# Design review: a nanobody against an HTH OST-type domain

The starting design is a 124-residue nanobody that sits against an HTH OST-type domain-containing protein from Burkholderiales, holding it with CDR2 and CDR3. All structures and binding effects described here are predicted by computation, not measured.

Target: MGAAGCVSALREAIFALAVDGWASVDAAADWISAQYPDQTPEKYGCRTWRQVIHESRRFDLRYRDEDCRKQAWYQERTKVQKVGR

Starting design: QVQLQESGGGLEQAGDSLRLSCAASGLTSDKYVSGWFRQAPGKEREFVAYIFGKSGSTYYTNSVKGRFTISRDNAKNTVYLQMNSLKPEDTAVYYCARSTNFGIIRDPETYDYWGQGTQVTVSS

The two are predicted to dock like this:
């Protein structure tokens, strides 16, 4: 299962977890570990799902301050990427 | 055999707070999602909030965000819903649910185990 497998799992997790296209990375990690136990960040050369999300270049990653900690959130990237800051 | 039991429901005035508990017996893995749903008379059961047992990650429907907090205590195998700033629109039977076989987490059909419900009534 190559890069398409990891992207598919992350996309499916968004559909399962969110209504506005944004999902918590920690929730997605829990969801994938239960739904697809063989899909791990290590199979993709990463230590965390956050790294997989970043390295795949298929998702936007944002941090939000919630509950006294920064939480990482992700959504599927559009085909047009603007230069961000 | 997994069983869920809600407690803590009651009659409150608008602006009051109430805490619901959902005690589970049976399976004791932290690989679960637990949710609260509610059903007002004549309406379909609607999603309120979920929490993942392992990470503690939470999600809330928009109408309760900022007012309700879902939490868990894995040592007690119990999930809680702290409901602050109650409104008459919160009047419903509240159900806790749990699943270890994940699907669309906001969909009630995803959940394998359900409590019997506890009534929350909020008067104006």
């Amino acid at each position: 299962m190559g890069a398409a497998g990891c992207v598919s799992a992350l996309r499916e997790a968004i559909f399962a977890l969110a209504v506005d296209g944004w999902a918590s990375v920690d929730a997605a990690a829990d969801w994938i570990s239960a739904q697809y136990p063989d899909q791990t960040p290590e199979k993709y050369g990463c230590r965390t799902w956050r790294q997989v999300i970043h390295e795949s270049r298929r998702f936007d990653l944002r941090y939000r301050d919630e509950d006294c900690r920064k939480q990482a959130w992700y959504q599927e990237r559009t085909k047009v990427q603007k230069v961000g800051r | 055999q997994v069983q869920l039991q809600e407690s803590g429901g009651g009659l409150e005035q608008a602006g009051d707070s109430l805490r619901l508990s959902c005690a589970a017996s049976g399976l004791t893995s932290d690989k679960y999602v637990s949710g609260w749903f509610r059903q007002a008379p004549g309406k379909e059961r609607e999603f309120v909030a979920y929490i993942f047992g392992k990470s503690g990650s939470t999600y809330y429907t928009n109408s309760v965000k900022g007012r309700f907090t879902i939490s868990r205590d894995n040592a007690k195998n119990t999930v809680y819903l702290q409901m602050n700033s109650l409104k008459p629109e919160d009047t419903a039977v509240y159900y806790c649910a749990r699943s270890t076989n994940f699907g669309i987490i906001r969909d009630p059909e995803t959940y394998d185990y359900w409590g019997q419900g506890t009534q929350v009534t909020v008067s104006s």

Numbering runs sequentially along each chain, not by an antibody scheme. Target residues are identified as such; all others belong to the nanobody.

In CDR2, Tyr50 and Phe52 meet the target's helical Leu17, while Ser55 and Ser57 lie along the helix carrying its Asp26, Ala27 and Asp30. Tyr59 reaches a target strand at Trp73. In CDR3, residues 102 to 106 run from the target's Trp31 and Ala34 to its stretch from Phe15 to Val19. Each variant is built on the running best and compared with it.

## S57F + Y59I

Ser57 rests against the target's Asp26 and Ala27 and hydrogen-bonds to the Ala27 backbone; Tyr59 contacts the target's Ala18 and Trp73. The variant is predicted to bind more weakly, and no reliable pose emerges. Phenylalanine cannot make serine's side-chain hydrogen bond and isoleucine lacks tyrosine's flat ring, so either mutation could be responsible.

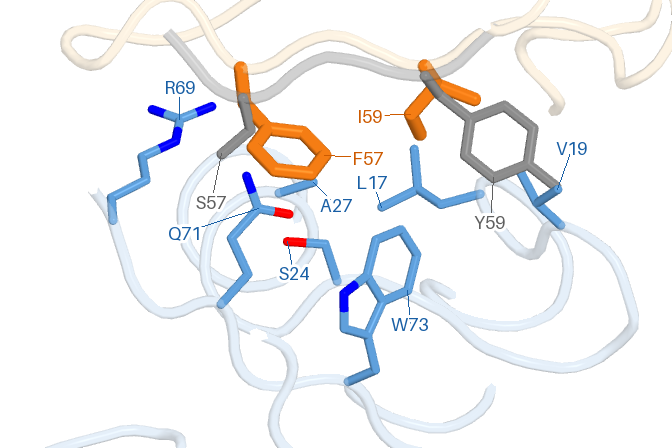
S57F + Y59I, with old side chains in gray, new ones in orange and target residues, including Ala27 and Trp73, in blue. The close-ups each come from a single predicted structure, whose polar contacts are dashed; the text follows the consensus of the predictions, so the two can differ.

## S55N + R106W

Ser55 hydrogen-bonds to the target's Asp30 through both backbone and side chain. Arg106 bonds to the target backbone at Phe15 and Ala18 and lies against Val19. Predicted affinity falls, and the placement becomes uncertain. Asparagine may not reproduce serine's short reach, or the rigid indole may fit poorly where arginine can bend.

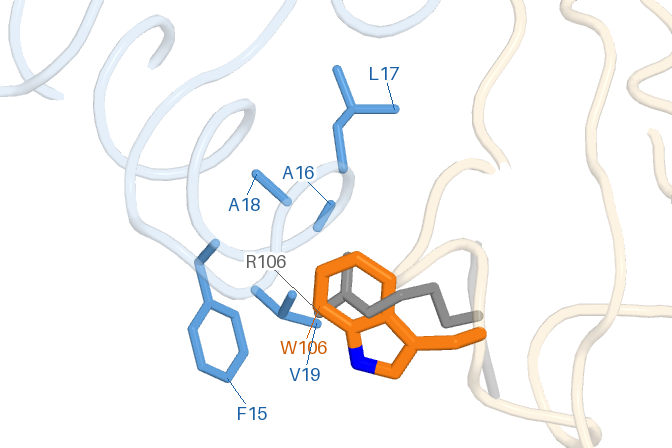
R106W laid onto the earlier design's pose, beside target residues Phe15 to Val19.

## Y50K

Tyr50 both packs against the target's Leu17 and hydrogen-bonds to its backbone. Lysine here is predicted to be severely damaging, leaving no dependable pose. It probably removes the ring's packing while putting a charge against a nonpolar side chain.

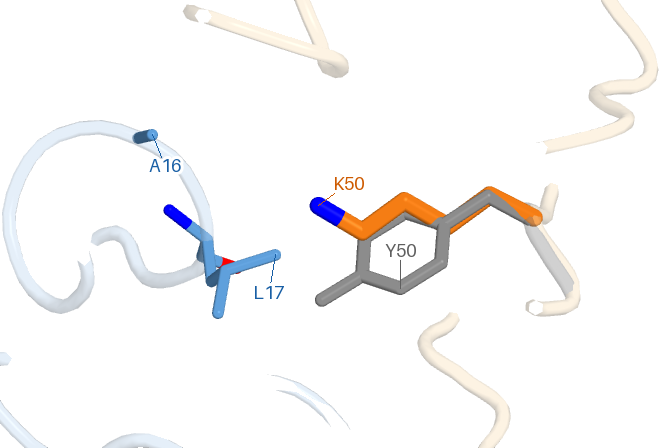
Y50K laid onto the earlier design's pose, near the target's Ala16 and Leu17.

## R106E

This mutation reverses the charge of Arg106, which bonds to the target's Phe15 and Ala18 backbone. Predicted binding weakens, and the complex cannot be modelled with confidence. Glutamate cannot donate hydrogen bonds to backbone carbonyls, and the target's nearby Asp20 may repel it.

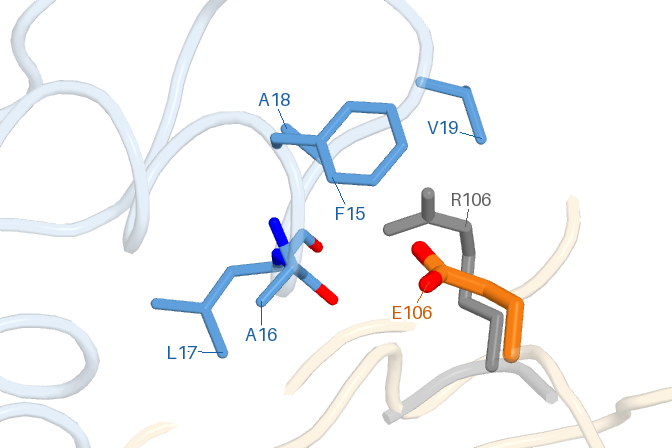
R106E laid onto the earlier design's pose, with the target's Phe15, Ala18 and Val19.

## G103Y

Gly103 makes a backbone hydrogen bond to the target's Trp31. With tyrosine, the nanobody is predicted to bind more weakly and has no well-defined position. A large ring may crowd this part of CDR3 where it passes the target helix.

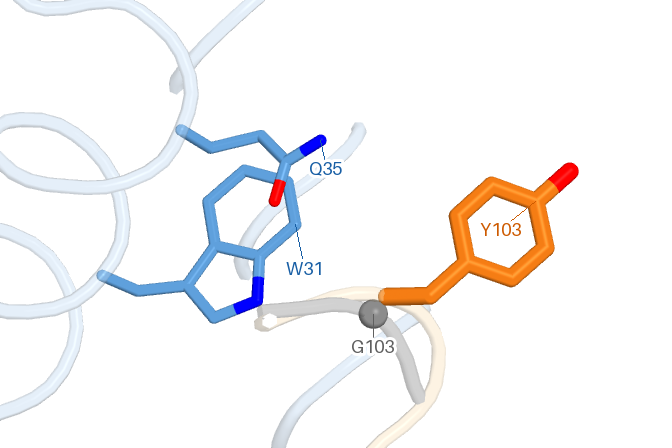
G103Y beside the target's Trp31 and Gln35.

## F52P + S57P

Phe52 fits among the target's Leu17, Ala27, Asp30 and Trp31, and Ser57 bonds to its Ala27 backbone. Predicted affinity falls sharply, with no trustworthy pose. The likely costs are a lost central ring and a CDR2 backbone distorted by prolines, though their shares cannot be separated.

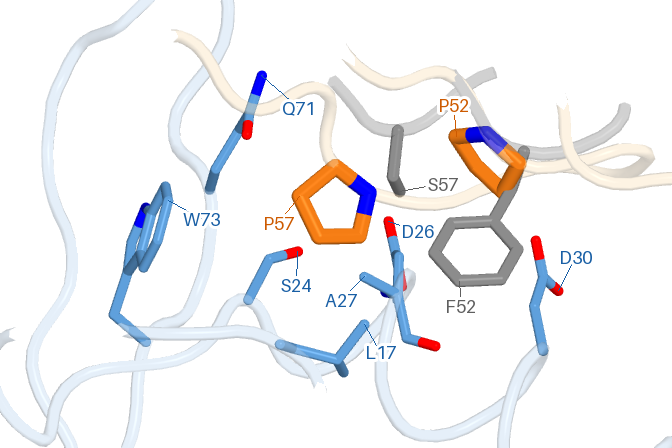
F52P + S57P laid onto the earlier design's pose, with the target's Leu17, Ala27 and Asp30.

## S55T + S57Y

These serines hydrogen-bond to the target's Asp30 and Ala27, respectively. The pair of mutations is predicted to be highly damaging, and the binding mode is unresolved. Both retain a hydroxyl, but threonine adds a branch and tyrosine moves its hydroxyl much farther out, which may not suit such close contact.

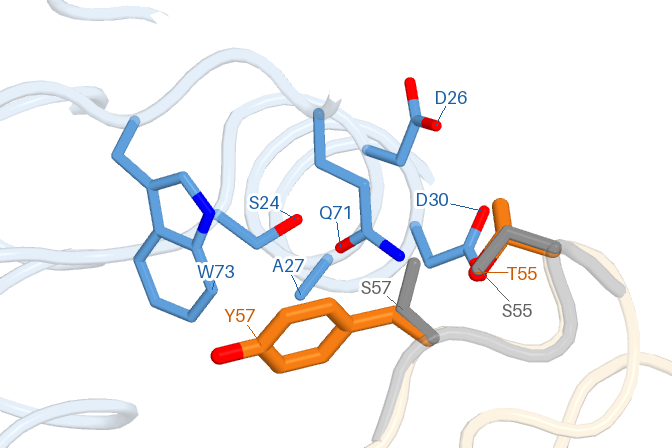
S55T + S57Y laid onto the earlier design's pose, near the target's Asp26, Ala27 and Asp30.

## S55K + I105L

Ser55 bonds to the target's Asp30. Ile105 makes a backbone-to-backbone hydrogen bond with the target's Ala16 and packs against its Leu17 and Trp31. This variant is predicted to bind more tightly and becomes the running best.

Lys55 lies along the target's Asp26 and forms a salt bridge with it, while the Lys54 backbone now bonds to the target's Asp30. Leu105 keeps the target's Ala16 and Leu17 but loses Trp31. Framework Phe47 gains contact with the target's Val19, while Ser57 leaves its Ala27 and Tyr59 its Ala18. Charge pairing is a plausible source of the gain, but neither mutation is isolated.

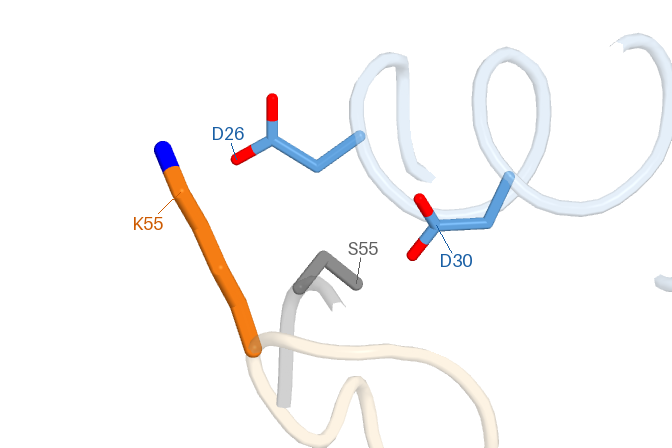
S55K with the target's Asp26 and Asp30.

## L105V

Leu105 holds the target's Ala16 by the backbone and touches its Leu17. Shortening it to valine lowers predicted affinity. Both interactions survive, and Tyr59 even gains the target's Ala23, so the contacts do not explain the loss. Valine may simply fill the space less well.

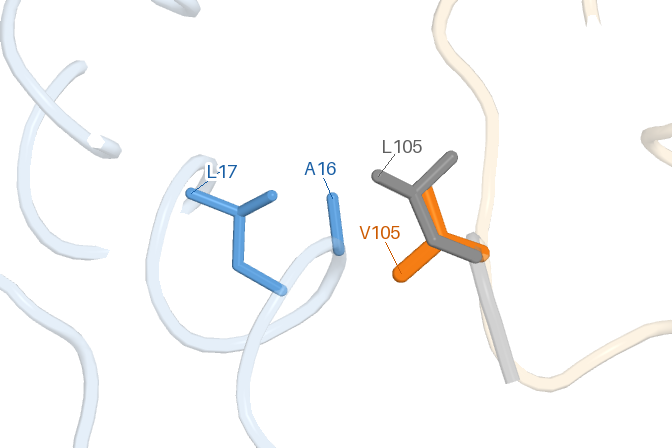
L105V next to the target's Ala16 and Leu17.

## I104D + R106Y

Ile104 lies on the target's Phe15, and Arg106 bonds to the target backbone close by. The variant is predicted to bind far more weakly and yields no convincing pose. Aspartate against a phenyl ring is a plausible mismatch, and the result says little about tyrosine alone.

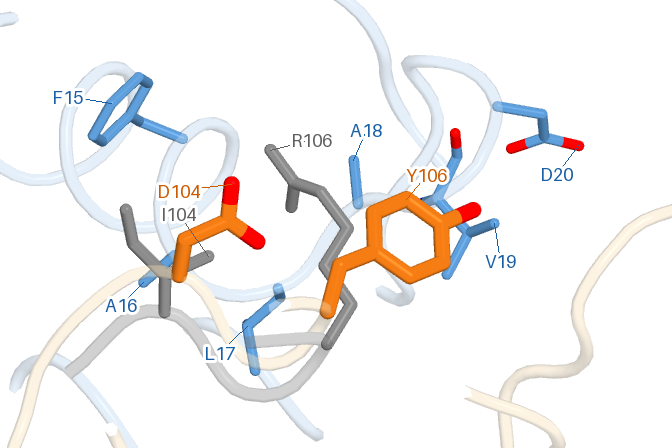
I104D + R106Y laid onto the earlier design's pose, along target residues Phe15 to Asp20.

## K54Y + S57I

Lys54 touches the target's Asp30 and bonds to it through its backbone; Ser57 now hydrogen-bonds to the target's Ser24. Predicted affinity drops steeply, and the pose is in doubt. Losing a positive charge near an acidic helix could contribute, as could exchanging a small hydroxyl side chain for a branched hydrocarbon.

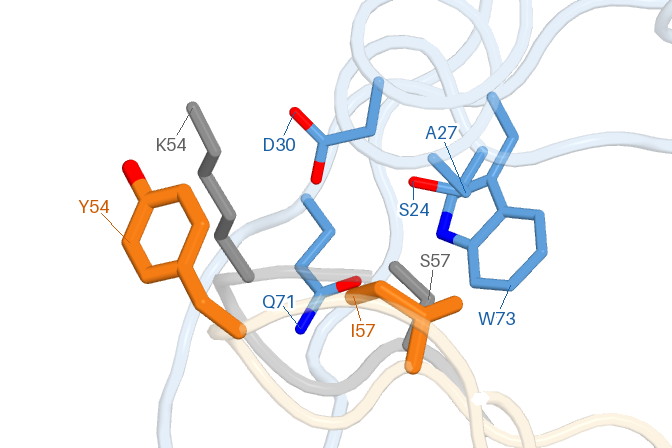
K54Y + S57I with the target's Ser24, Ala27 and Asp30.

## S57Y + L105R

Ser57 bonds to the target's Ser24, and Leu105 sits against its Leu17. Together these mutations are predicted to be very damaging, with no stable placement. Tyrosine may be too large for position 57, and arginine brings charge into a nonpolar contact.

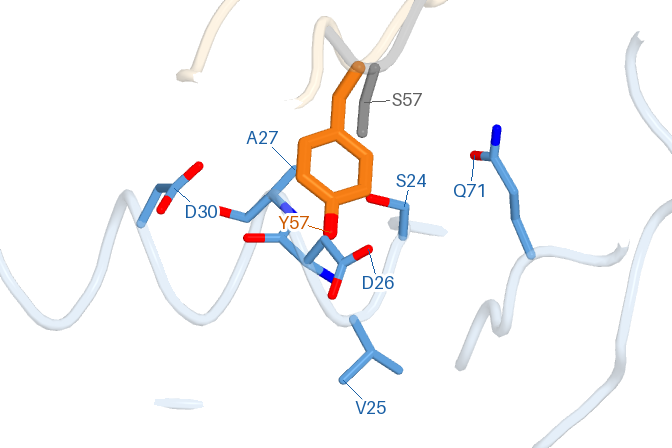
S57Y laid onto the earlier design's pose, near the target's Ser24, Asp26 and Ala27.

## K55S + I104N

Lys55, which pairs with the target's Asp26, reverts to serine, and asparagine replaces Ile104 on the target's Phe15. Binding is predicted to be much weaker, and no credible pose is found. The variant gives up both a salt bridge and a hydrophobic side chain, so it does not reveal what the lysine alone is worth.

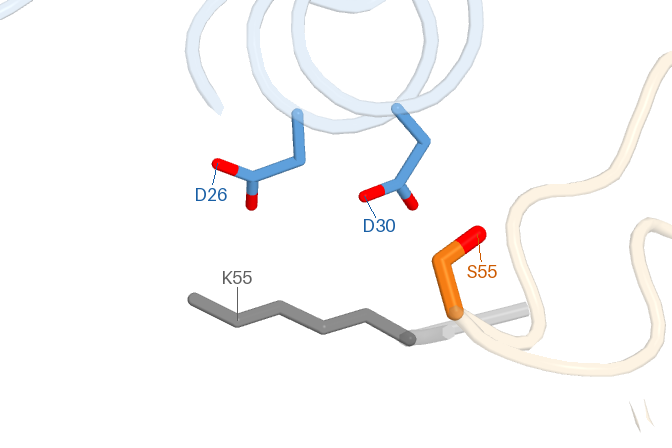
K55S laid onto the earlier design's pose, with the target's Asp26 and Asp30.

## K54E + Y59K

Lys54 adjoins the target's Asp30. Tyr59 now packs against the target's Leu17 and Trp73 and bonds to its Ser24 backbone. A large fall in affinity is predicted, without a dependable pose. Glutamate would face a like charge, and lysine would replace a ring among hydrophobic neighbors; both may hurt.

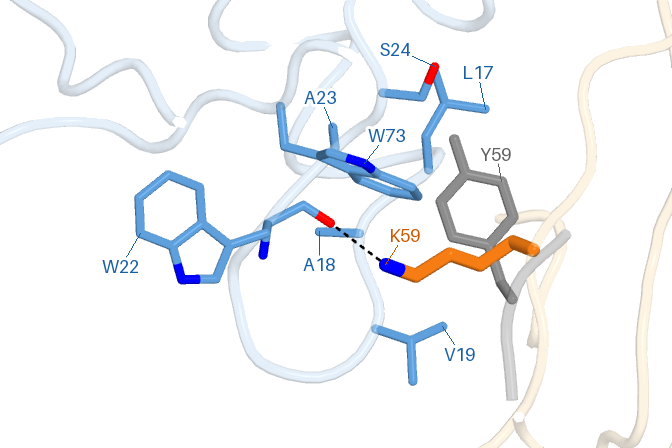
Y59K among the target's Leu17, Ser24 and Trp73.

## Y50W

Tyr50 meets the target's Leu17 with its ring and a hydrogen bond. Tryptophan is predicted to bind more weakly. It keeps the packing but loses that bond, and Phe102 loses its backbone bond to the target's Trp31. Tyr59 gains contacts with the target's Ala18 and Trp22 backbone, apparently too little to compensate. The position seems to need tyrosine's hydroxyl and size as well as an aromatic ring.

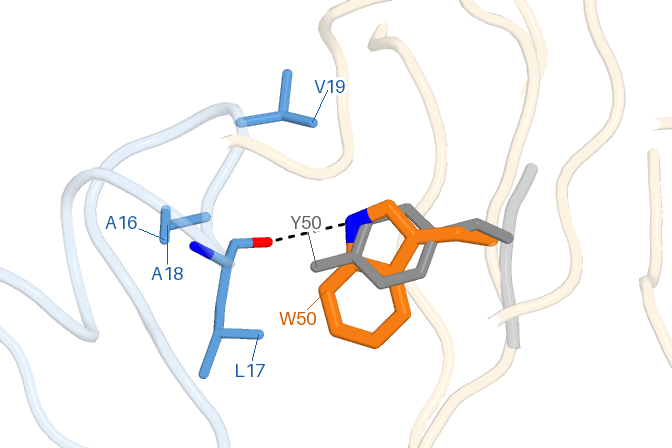
Y50W beside target residues Ala16 to Val19.

## Y59L + I104V

Tyr59 touches the target's Leu17, Ser24 and Trp73, and Ile104 its Phe15. Predicted affinity falls with these smaller side chains. Leu59 packs against the target's Ala18, Val19 and Trp73, and Val104 against its Phe15 and Ala16. However, both Leu59 and Ser57 lack hydrogen bonds to the target's Ser24, and Lys54 no longer packs against its Asp30. These losses may outweigh the new packing.

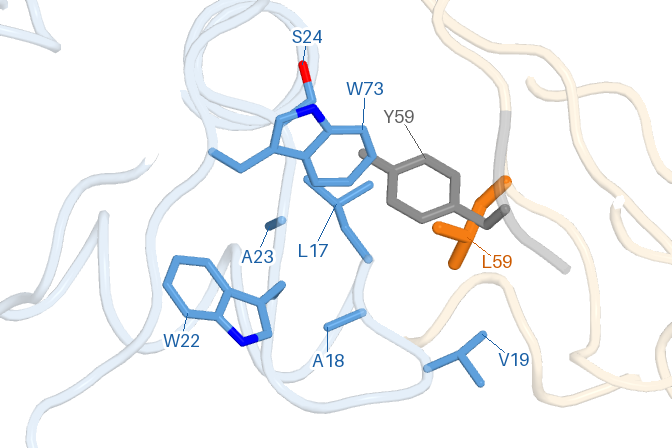
Y59L with the target's Ala18, Val19, Ser24 and Trp73.

## T58R

Thr58, in CDR2, only grazes the target's Glu66 and Trp73. Arginine is predicted to be advantageous, and this variant takes over as the running best. Arg58 forms a salt bridge with the target's Asp67. Its length probably lets it reach an acidic loop that threonine cannot, at little cost in existing contacts.

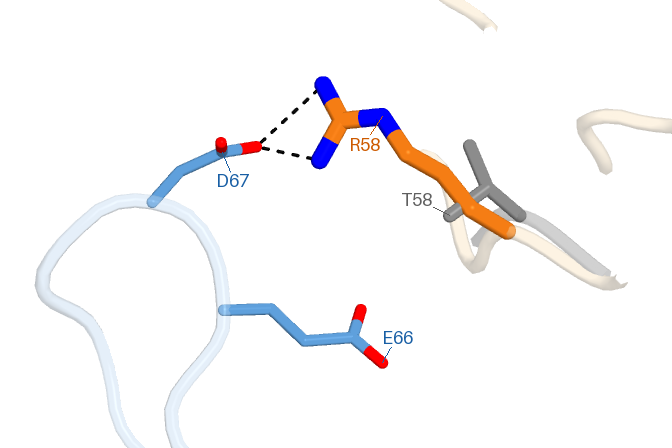
T58R near the target's Glu66 and Asp67.

## G103V + R106Y

By now Gly103 only brushes the target's Ala16 and Trp31, and Arg106 bonds just to its Ala18 backbone. Predicted affinity rises, and both mutations join the running best.

Tyr106 hydrogen-bonds to the target's Phe15 backbone and lies across its Leu17, Ala18 and Val19. Val103 makes little contact, and Ser57 loses a contact with the target's Trp73. The tyrosine appears well suited to this nonpolar stretch, though valine could help by shaping the loop. The predicted loss with I104D + R106Y now looks more likely to stem from the aspartate.

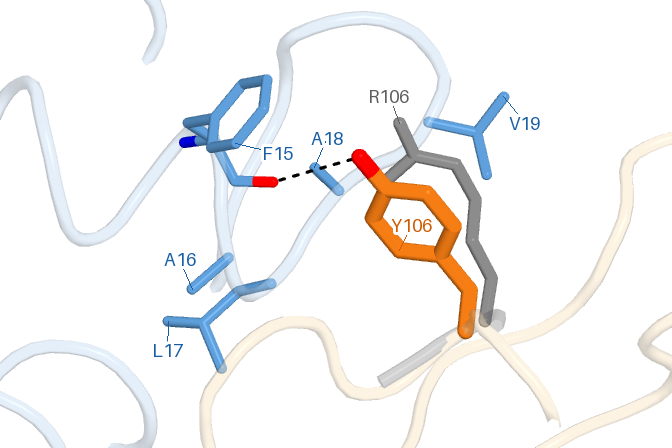
R106Y along target residues Phe15 to Val19.

## F102L + E109G

Phe102 packs against the target's Trp31 and Ala34 and bonds to Trp31 through its backbone; Glu109, also in CDR3, has no lasting target contact. The mutations are predicted to be tolerated, with affinity about unchanged, and the running best stays as it is. Leu102 retains both interactions with the target's Trp31 but loses Ala34, Gly109 still makes no steady contact, and Tyr106 loses its bond to the target's Phe15. Holding the tryptophan may be the main job of position 102.

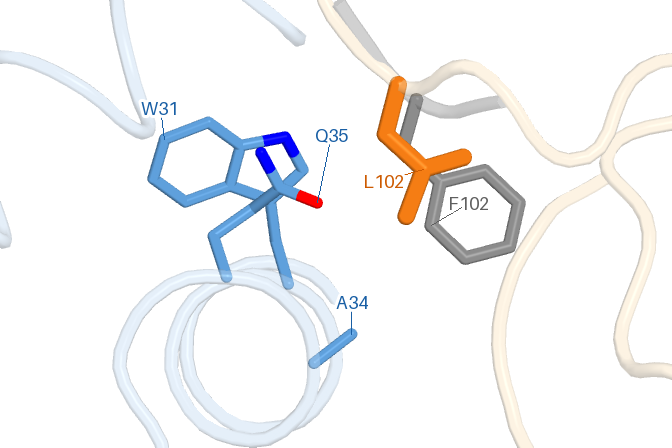
F102L with the target's Trp31, Ala34 and Gln35.

## The final design

The best design overall carries S55K + T58R + G103V + I105L + R106Y.

Final design: QVQLQESGGGLEQAGDSLRLSCAASGLTSDKYVSGWFRQAPGKEREFVAYIFGKKGSRYYTNSVKGRFTISRDNAKNTVYLQMNSLKPEDTAVYYCARSTNFVILYDPETYDYWGQGTQVTVSS

It is predicted to bind far more tightly than the starting design, though its modelled interface is only moderately confident. In that model, Lys55 also makes a backbone hydrogen bond to the target's Arg69, and framework Lys65 forms a salt bridge with its Asp20.

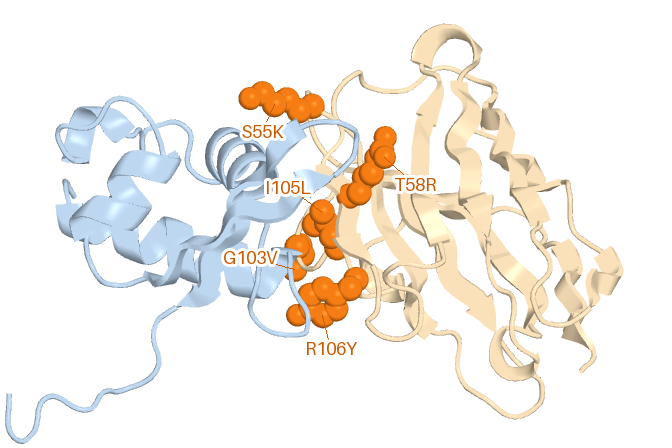
The whole final complex, with the target pale blue, the nanobody pale orange and side chains that differ from the start as orange spheres.

## What this target wants from a binder

The predictions favor a hydrophobic center built around the target's Leu17. Tyr50 and Tyr106 combine ring packing with hydrogen bonds to the target backbone, Phe52 bridges its Leu17 and Trp31, and Leu105 does better than valine. Ile104 covers the target's Phe15 and Tyr59 its Trp73, while phenylalanine or leucine appears to serve at 102.

Around that center, they favor long, positive side chains facing the target's acids: Lys55 to Asp26, Arg58 to Asp67 and Lys65 to Asp20, with Lys54 kept beside Asp30. Of these, only Arg58 is shown to help in isolation.

They disfavor lysine or tryptophan at 50, glutamate at 106 and tyrosine at 103, where valine is accommodated. On the less certain evidence of paired mutations, they also argue for keeping the small Ser57 and for avoiding prolines in CDR2, an acid at 54, and polar or charged replacements at 104 and 105.